The target is a CopZ zinc binding domain-containing protein from Cyanobacteriota: MSNCFVCQQKGKPVKIVTLQNLLKTEVLAKLNTTLNYFFCGEENCPIVYFNQQGQIFIIEELKVPVYQKDKSKNIPVCYCFNWTRESIYQKIKETQQNDVENSIKAKMKAQLCACEIKNPQGSCCLTNVHQTIDNYSSEFELLNDDEMIVLTQN

The starting design is a 66-residue minibinder: NEREIRRLKKELAELLEDYVSYFDLREAYRANGESEEKIQRASRMMERIARRYRRVKKRLDRAEAQ

In silico complex, binder last:
Amino acid sequence: MSNCFVCQQKGKPVKIVTLQNLLKTEVLAKLNTTLNYFFCGEENCPIVYFNQQGQIFIIEELKVPVYQKDKSKNIPVCYCFNWTRESIYQKIKETQQNDVENSIKAKMKAQLCACEIKNPQGSCCLTNVHQTIDNYSSEFELLNDDEMIVLTQN
Amino acid sequence: NEREIRRLKKELAELLEDYVSYFDLREAYRANGESEEKIQRASRMMERIARRYRRVKKRLDRAEAQ
Repeated sequence: MSNCFVCQQKGKPVKIVTLQNLLKTEVLAKLNTTLNYFFCGEENCPIVYFNQQGQIFIIEELKVPVYQKDKSKNIPVCYCFNWTRESIYQKIKETQQNDVENSIKAKMKAQLCACEIKNPQGSCCLTNVHQTIDNYSSEFELLNDDEMIVLTQN
Repeated sequence: NEREIRRLKKELAELLEDYVSYFDLREAYRANGESEEKIQRASRMMERIARRYRRVKKRLDRAEAQ
């Protein structure tokens, strides 16, 4: 059973190494390295990690904010390469291009990403970056794979 | 409505604390070789708390949508 038993949404498998690196020191002793853990990505749920024995770890027990749980502009979207919602917005606004996704893709091809130990979801941030750009869709129009145009005046 | 939202948020936080307390108690019972009855009672309390959490969360979501 891979559903969060508090919010009842399906969790995504996450490796123990992710939890070992992102849980606060005071809760690490509670981590059972013999069990499978799941990431709960639901915005309105305080659970970040859970296992099928009913153990949970909540937002406050992580060393870093969780992108899916916190919509503040200064929270990391890409943890490996230091992109936030705000810095993504400003970069695209300045360049009229989606340089952020291309930069991340290039660095991932060069194997510079450490998402398993830096991202609470334990996986690639590209989906989160793409979703962040989509959330700005009322302010940007994609002209092609590389170019965007600012639609609104802030 | 704002007072009700604050009350519901406080109750949700307390329910999570209670859930974790019963989880820890159950695991302590397992580690100490306590009876299966005690272990299962802690598990039933965890389930009750999770159900209550979901009910209170639904009320909070409705209150915040207004």

The site is made mostly of target loops, one bearing Phe5, Val6 and Cys7 and another running from Glu42 to Ile47, together with Gln53 and a strand that includes Gly54, Gln55 and Ile56. The binder meets it with two helices. On the first, Leu16 rests on target Pro46, while Tyr19, Val20 and Phe23 cover the strand and Arg26 reaches target Gln53. On the second, Met46 touches target Gly54, Tyr53 lies against target Val6 and Pro46, Arg54 hydrogen-bonds to the backbone of target Phe5, and Lys57 leans on target Asn44.

All structures and binding outcomes here are computed, and none is measured. Each round alters the binder, starting from the best design so far, called the template.

Round 1, F23L + Y53W, is predicted to bind worse than the starting design. Leucine offers less surface than Phe23 did to target Gly54 and Gln55, and tryptophan may be too bulky for the space by target Val6 and Pro46. The variant has no reliable pose, so neither explanation can be checked.

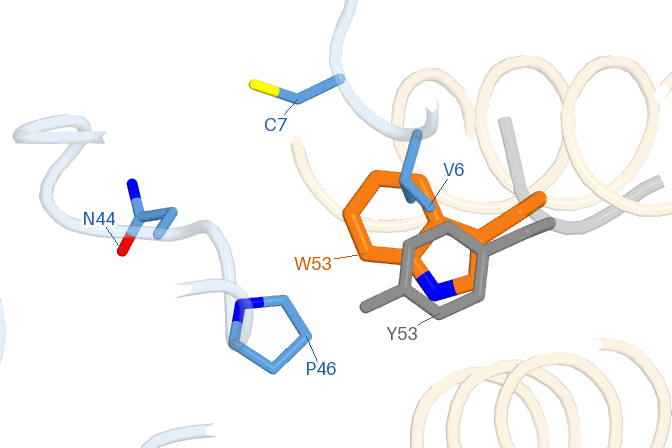
Y53W beside target Val6, Cys7, Asn44 and Pro46, with the old side chain gray, the new one orange and target residues blue, as in all the close-ups. These views use one predicted model apiece and draw its polar contacts as dashes; only those that persist from model to model count as bonds in the text.

In round 2, F23N + A50M, predicted affinity falls sharply. A small polar amide replaces the ring covering the target's strand, and a long methionine enters where Ala50 only grazed target Phe5. Lost packing and crowding are both plausible, but the complex is too uncertain to separate them.

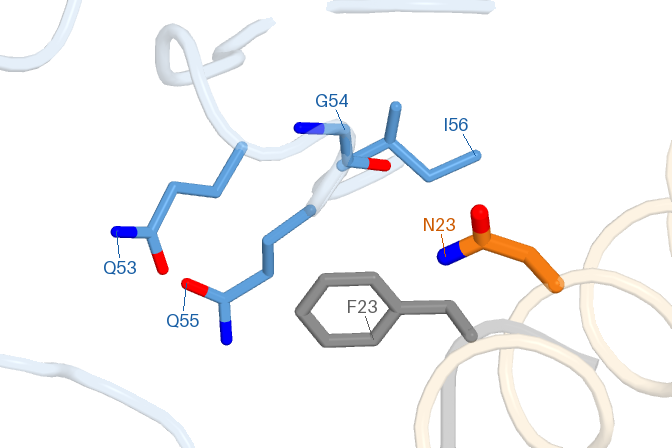
F23N with target Gln53, Gly54, Gln55 and Ile56.

Round 3, Y53F + E64K, scores about level with the template. Without the hydroxyl, the binder's ring still sits on target Val6 and Pro46, and position 64 makes no lasting contact with either side chain. Binder Ala50 settles against target Phe5 and Lys57 gains a hydrogen bond to the backbone of target Asn44, to no net effect. The pair is not kept.

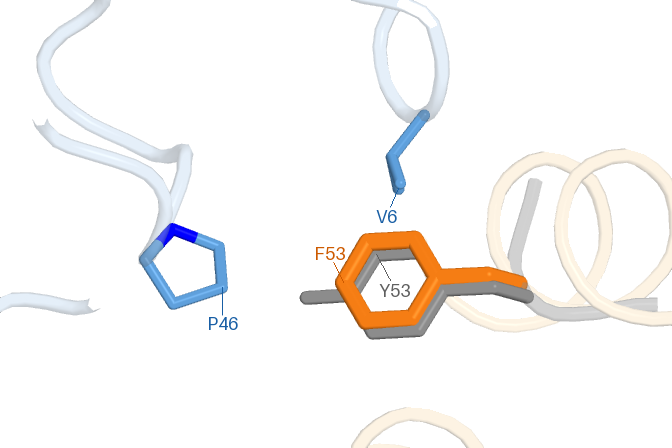
Y53F next to target Val6 and Pro46.

Round 4 brings Y53K + K57R and a large predicted loss. No dependable pose emerges. Lysine puts a flexible, charged chain where a flat ring covered target Val6 and Pro46, probably a poor match for those nonpolar residues, though the bulkier arginine near target Asn44 may contribute.

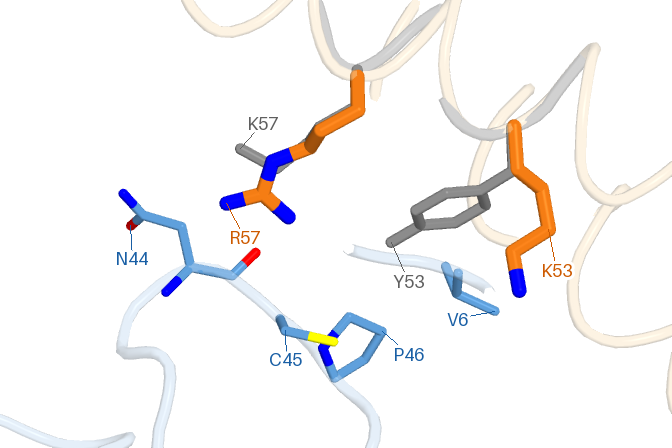
Y53K + K57R, laid onto the template's pose, with target Val6, Asn44, Cys45 and Pro46.

With R3K + R52K in round 5, predicted affinity is essentially unchanged. Both replacements preserve the positive charge, and neither position engages the target before or after. The template stays as it is.

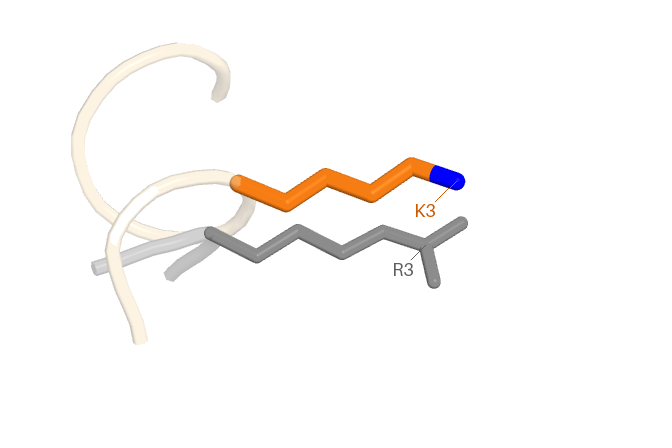
R3K, with no target residue near enough to be drawn.

Round 6, A42P + K57Q, is also predicted to bind about as well as the template, and is set aside. Binder position 42 stays clear of the target, and its proline carries no evident cost despite lying in a helix. Gln57 only brushes target Asn44, which suggests that the lysine's packing there is worth little in this design.

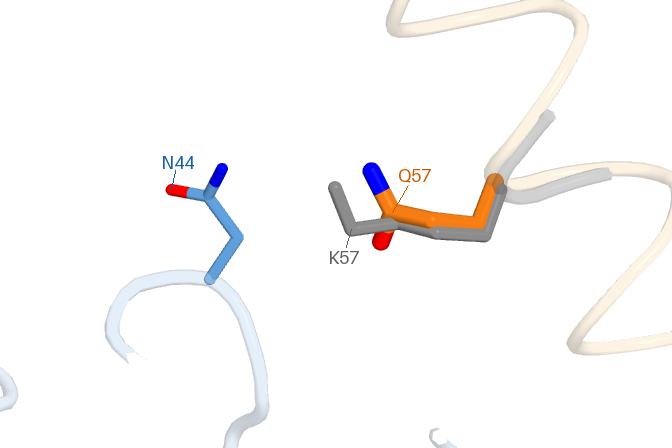
K57Q near target Asn44.

Round 7, L12M + Y53F, gives a large predicted gain and becomes the template. Binder Phe53 retains target Val6 and Pro46 and now also reaches Cys7 and Cys45, while Met12 lightly touches target Asn44 and Pro46, which Leu12 did not steadily reach. Packing spreads elsewhere too: binder Leu16 meets target Ile47, Tyr19 meets target Val6, and Glu47 meets target Phe5, although Met46 leaves target Gly54. Binder Lys57 now forms a salt bridge with target Glu42.

A ring with no hydroxyl may nestle more closely between the two cysteine-bearing loops. Yet Y53F brought no gain alongside E64K in round 3, so the credit belongs to the present pair together.

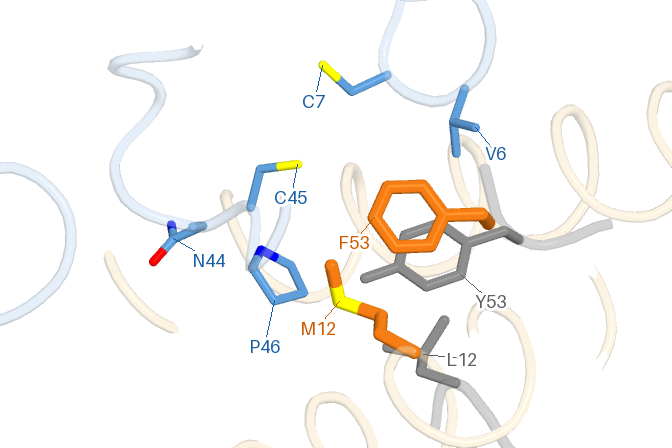
L12M + Y53F with target Val6, Cys7, Asn44, Cys45 and Pro46.

Round 8, F53Y + K57Q, scores far below the new template. The restored tyrosine loses target Cys7 and Cys45, and the packing just gained by binder Leu16, Tyr19 and Glu47 disappears. Gln57 hydrogen-bonds to the backbone of target Asn44 but has no charge to pair with target Glu42. K57Q was tolerated in round 6, so either the hydroxyl does the damage, or the lysine matters more now that it has a salt bridge, or both.

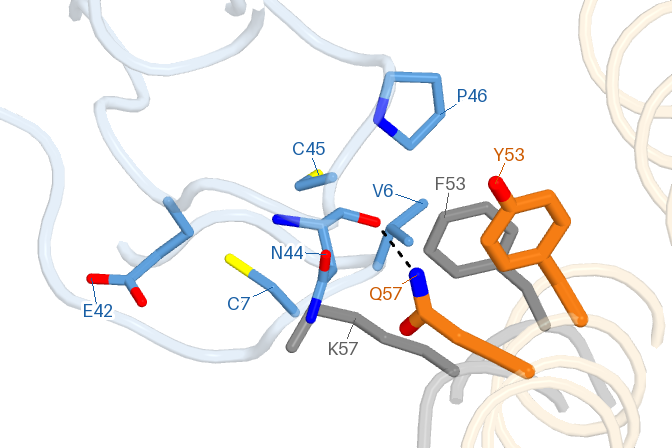
F53Y + K57Q with target Val6, Cys7, Glu42, Asn44, Cys45 and Pro46.

Predicted affinity drops steeply in round 9, F23Q + M46V, and the binder cannot be placed with confidence. Met46 was only skimming target Phe5, whereas Phe23 covered target Gly54 and Gln55. Glycine has no side chain and leaves a flat patch well suited to a ring, so losing Phe23 is the likelier cause. That fits rounds 1 and 2, though each had a second replacement too.

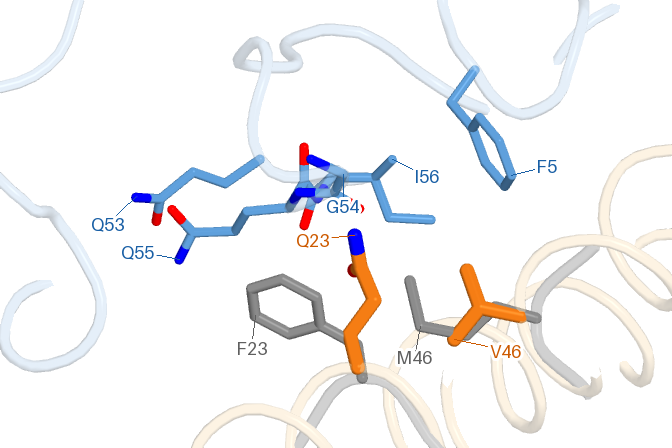
F23Q + M46V, laid onto the template's pose, with target Phe5, Gln53, Gly54, Gln55 and Ile56.

Round 10, R26M + R54K, is predicted to bind far worse. In the template, Arg26 hydrogen-bonds to the backbone of target Gln53, and Arg54 bonds to the backbones of target Phe5 and Val6 while lying along Val6, Cys7 and Gln8. Methionine cannot donate such a bond, and lysine keeps the charge but lacks arginine's broad, planar array of donors. Without a trustworthy pose, either loss could be responsible.

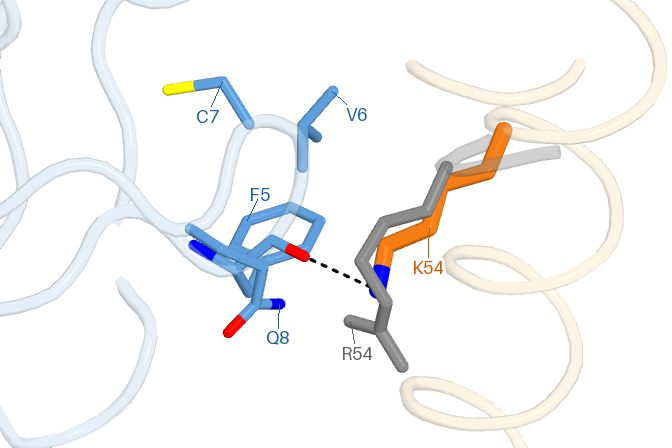
R54K beside target Phe5, Val6, Cys7 and Gln8.

E47A + R54M, in round 11, produces a large predicted loss. Ala47 no longer reaches target Phe5, and Met54 keeps only a contact with target Val6, with no backbone hydrogen bonds. Binder Leu16, Ala50 and Phe53 lose packing as well, and a new bond from binder Arg30 to target Gln53 does not compensate. Length alone seems an inadequate substitute for arginine, although the alanine may share the blame.

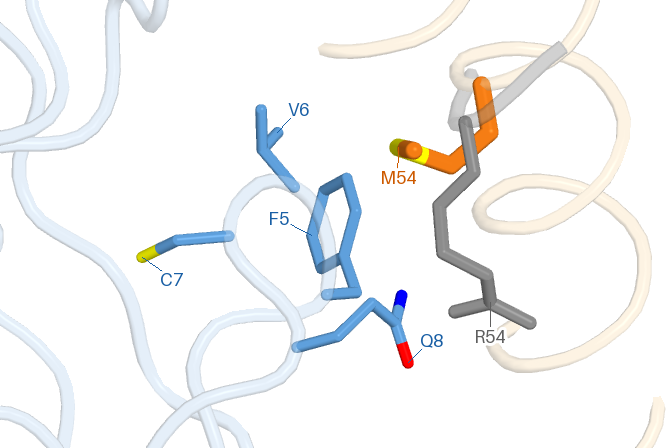
R54M with target Phe5, Val6, Cys7 and Gln8.

Round 12, R26S + R54S, scores well below the template and yields no convincing complex. Serine can form hydrogen bonds, but it is probably too short to reach the target backbone at Gln53, Phe5 and Val6 from where the arginines stood.

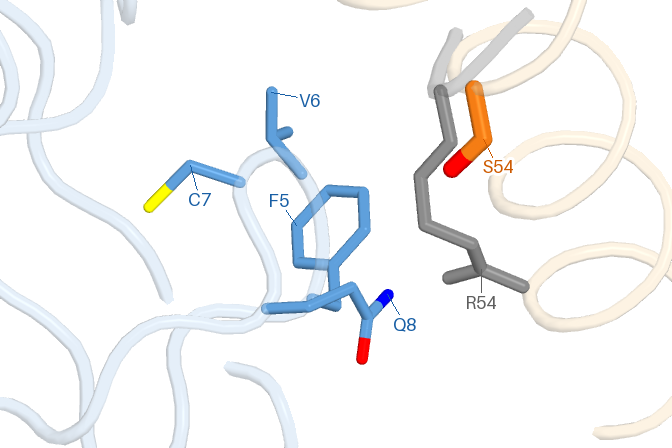
R54S near target Phe5, Val6, Cys7 and Gln8.

In round 13, E47K + K57R, predicted affinity falls a long way. Lys47 gives up the contact with target Phe5. Arg57, though still positive, touches only target Asn44 and loses both the Glu42 salt bridge and the packing on Cys45. Binder Phe53 also slips off both target cysteines, hinting that these neighboring contacts depend on one another.

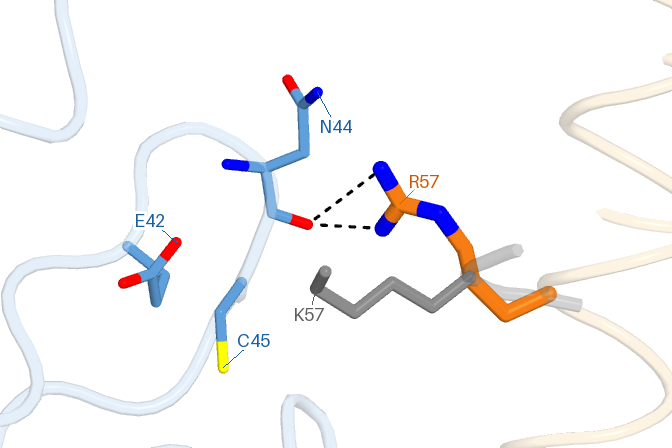
K57R with target Glu42, Asn44 and Cys45.

Round 14, L16Y + E47K, is predicted to bind much worse, with no reliable placement of the binder. Leu16 fitted against target Pro46 and Ile47, where a longer, rigid tyrosine may be crowded. E47K also featured in the previous loss, so the tyrosine cannot be singled out.

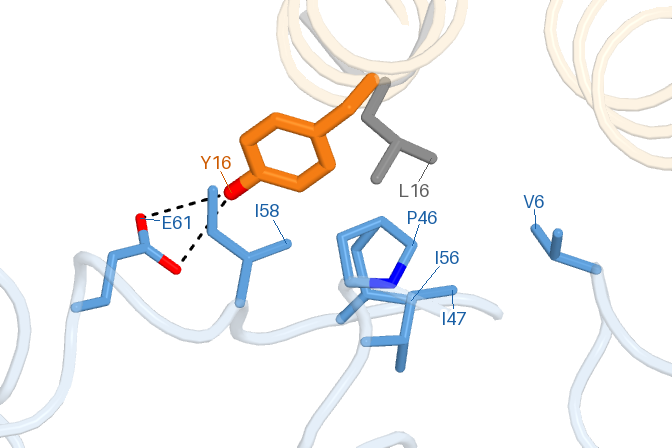
L16Y among target Val6, Pro46, Ile47, Ile56, Ile58 and Glu61.

For round 15, D24L + R26M, the result is a heavy predicted loss. Leucine removes a negative charge lying just within reach of target Lys30, and methionine removes the donor for the backbone of target Gln53. The pose is uncertain, but both replacements plausibly weaken the polar rim of the interface.

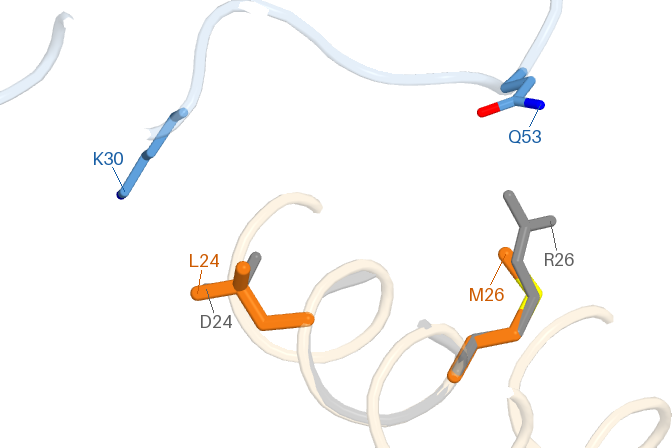
D24L + R26M, laid onto the template's pose, with target Lys30 and Gln53.

Round 16, M46F + K57S, scores far below the template. Phe46 exchanges a faint contact with target Phe5 for an equally faint one with target Gln53. The short Ser57 loses target Glu42, Asn44 and Cys45 altogether, which looks the more costly change, and binder Leu16, Tyr19 and Ala50 each shed some packing.

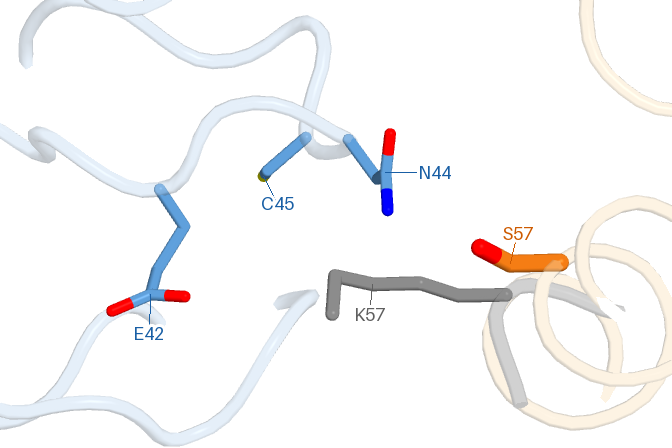
K57S near target Glu42, Asn44 and Cys45.

Predicted affinity falls markedly with L16P + R26K in round 17. Pro16 keeps target Pro46 but loses Ile47, and lacking a backbone NH, it may also distort the first helix. Lys26 fails to hold the arginine's bond to target Gln53. On the second helix, binder Glu47, Arg54 and Lys57 lose contacts too.

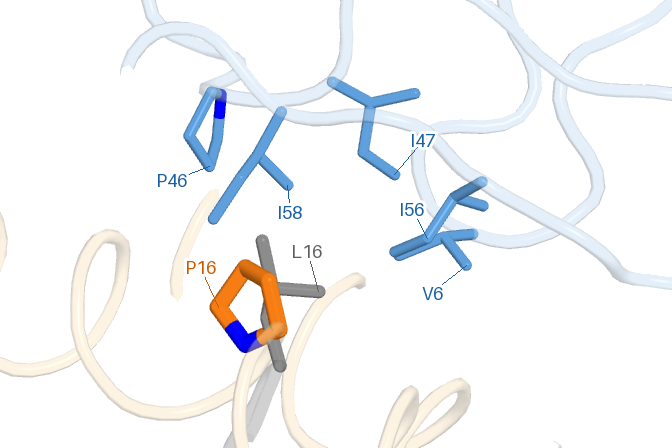
L16P with target Val6, Pro46, Ile47, Ile56 and Ile58.

In round 18, D18E + E64K, predicted affinity rises, and the variant becomes the template. Position 18 has no steady contact with either side chain. Glu64 merely grazed target Asn44, whereas Lys64 packs against it, hydrogen-bonds to it and forms a salt bridge with target Glu43. Turning a negative charge positive beside this acidic loop is the likely source of the gain, though it is not tested alone. The same lysine found no partner in round 3, so its value seems to depend on the rest of the binder, perhaps on how it sits once Met12 is present.

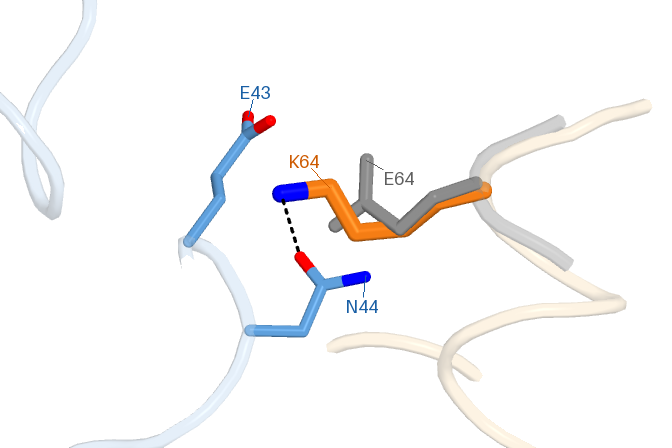
E64K with target Glu43 and Asn44.

Round 19, M46F + F53Y, is predicted to bind far worse than this template. Phe46 only skims target Gln53 and Gly54, and Tyr53 again loses target Cys7 and Cys45. Binder Arg54 comes off target Cys7, and Lys64 loses its salt bridge, while one appears between binder Asp24 and target Lys30. The echo of round 8 points to the hydroxyl, but M46F was also part of an earlier loss.

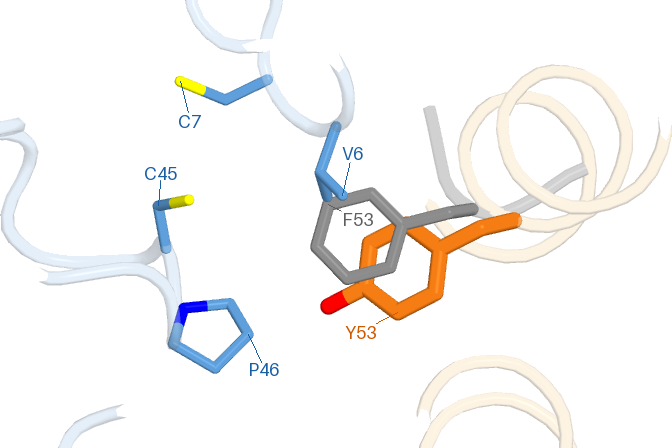
F53Y beside target Val6, Cys7, Cys45 and Pro46.

The best design overall is that of round 18, carrying L12M + D18E + Y53F + E64K. It has a confidently modelled interface and is predicted to bind far better than the start: NEREIRRLKKEMAELLEEYVSYFDLREAYRANGESEEKIQRASRMMERIARRFRRVKKRLDRAKAQ

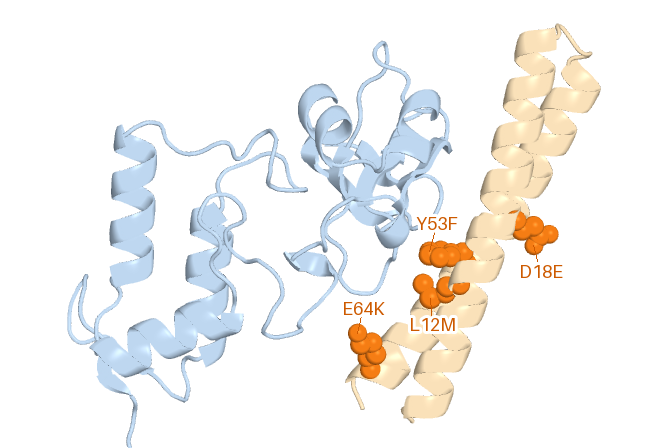
The final complex, with the target pale blue, the binder pale orange and the side chains that differ from the start as orange spheres.

For this target, the predictions favor a nonpolar core edged by long polar side chains, bearing in mind that every replacement came paired with another. The core wants binder Phe53, accompanied by Met12, between target Val6, Cys7, Cys45 and Pro46. It also wants Leu16 on target Pro46 and Ile47, and an aromatic Phe23 over target Gly54 and Gln55. Binder Tyr19 and Val20, never varied, complete the cover over target Ile56.

Around that core, the models prefer arginine at binder positions 26 and 54 to bond with target backbone, Glu47 against target Phe5, and lysine at 57 and 64 to pair with target Glu42 and Glu43. Binder Asp61 bonds to target Asn44 but sits near the like charge of Glu42, a possible weakness that remains untested.

The predictions argue against a hydroxyl, a charge or extra bulk at binder position 53, smaller or polar residues at 23, and tyrosine or proline at 16. They also discourage shortening Lys57 once it has its salt bridge, or assuming that lysine and arginine are interchangeable where they contact the target.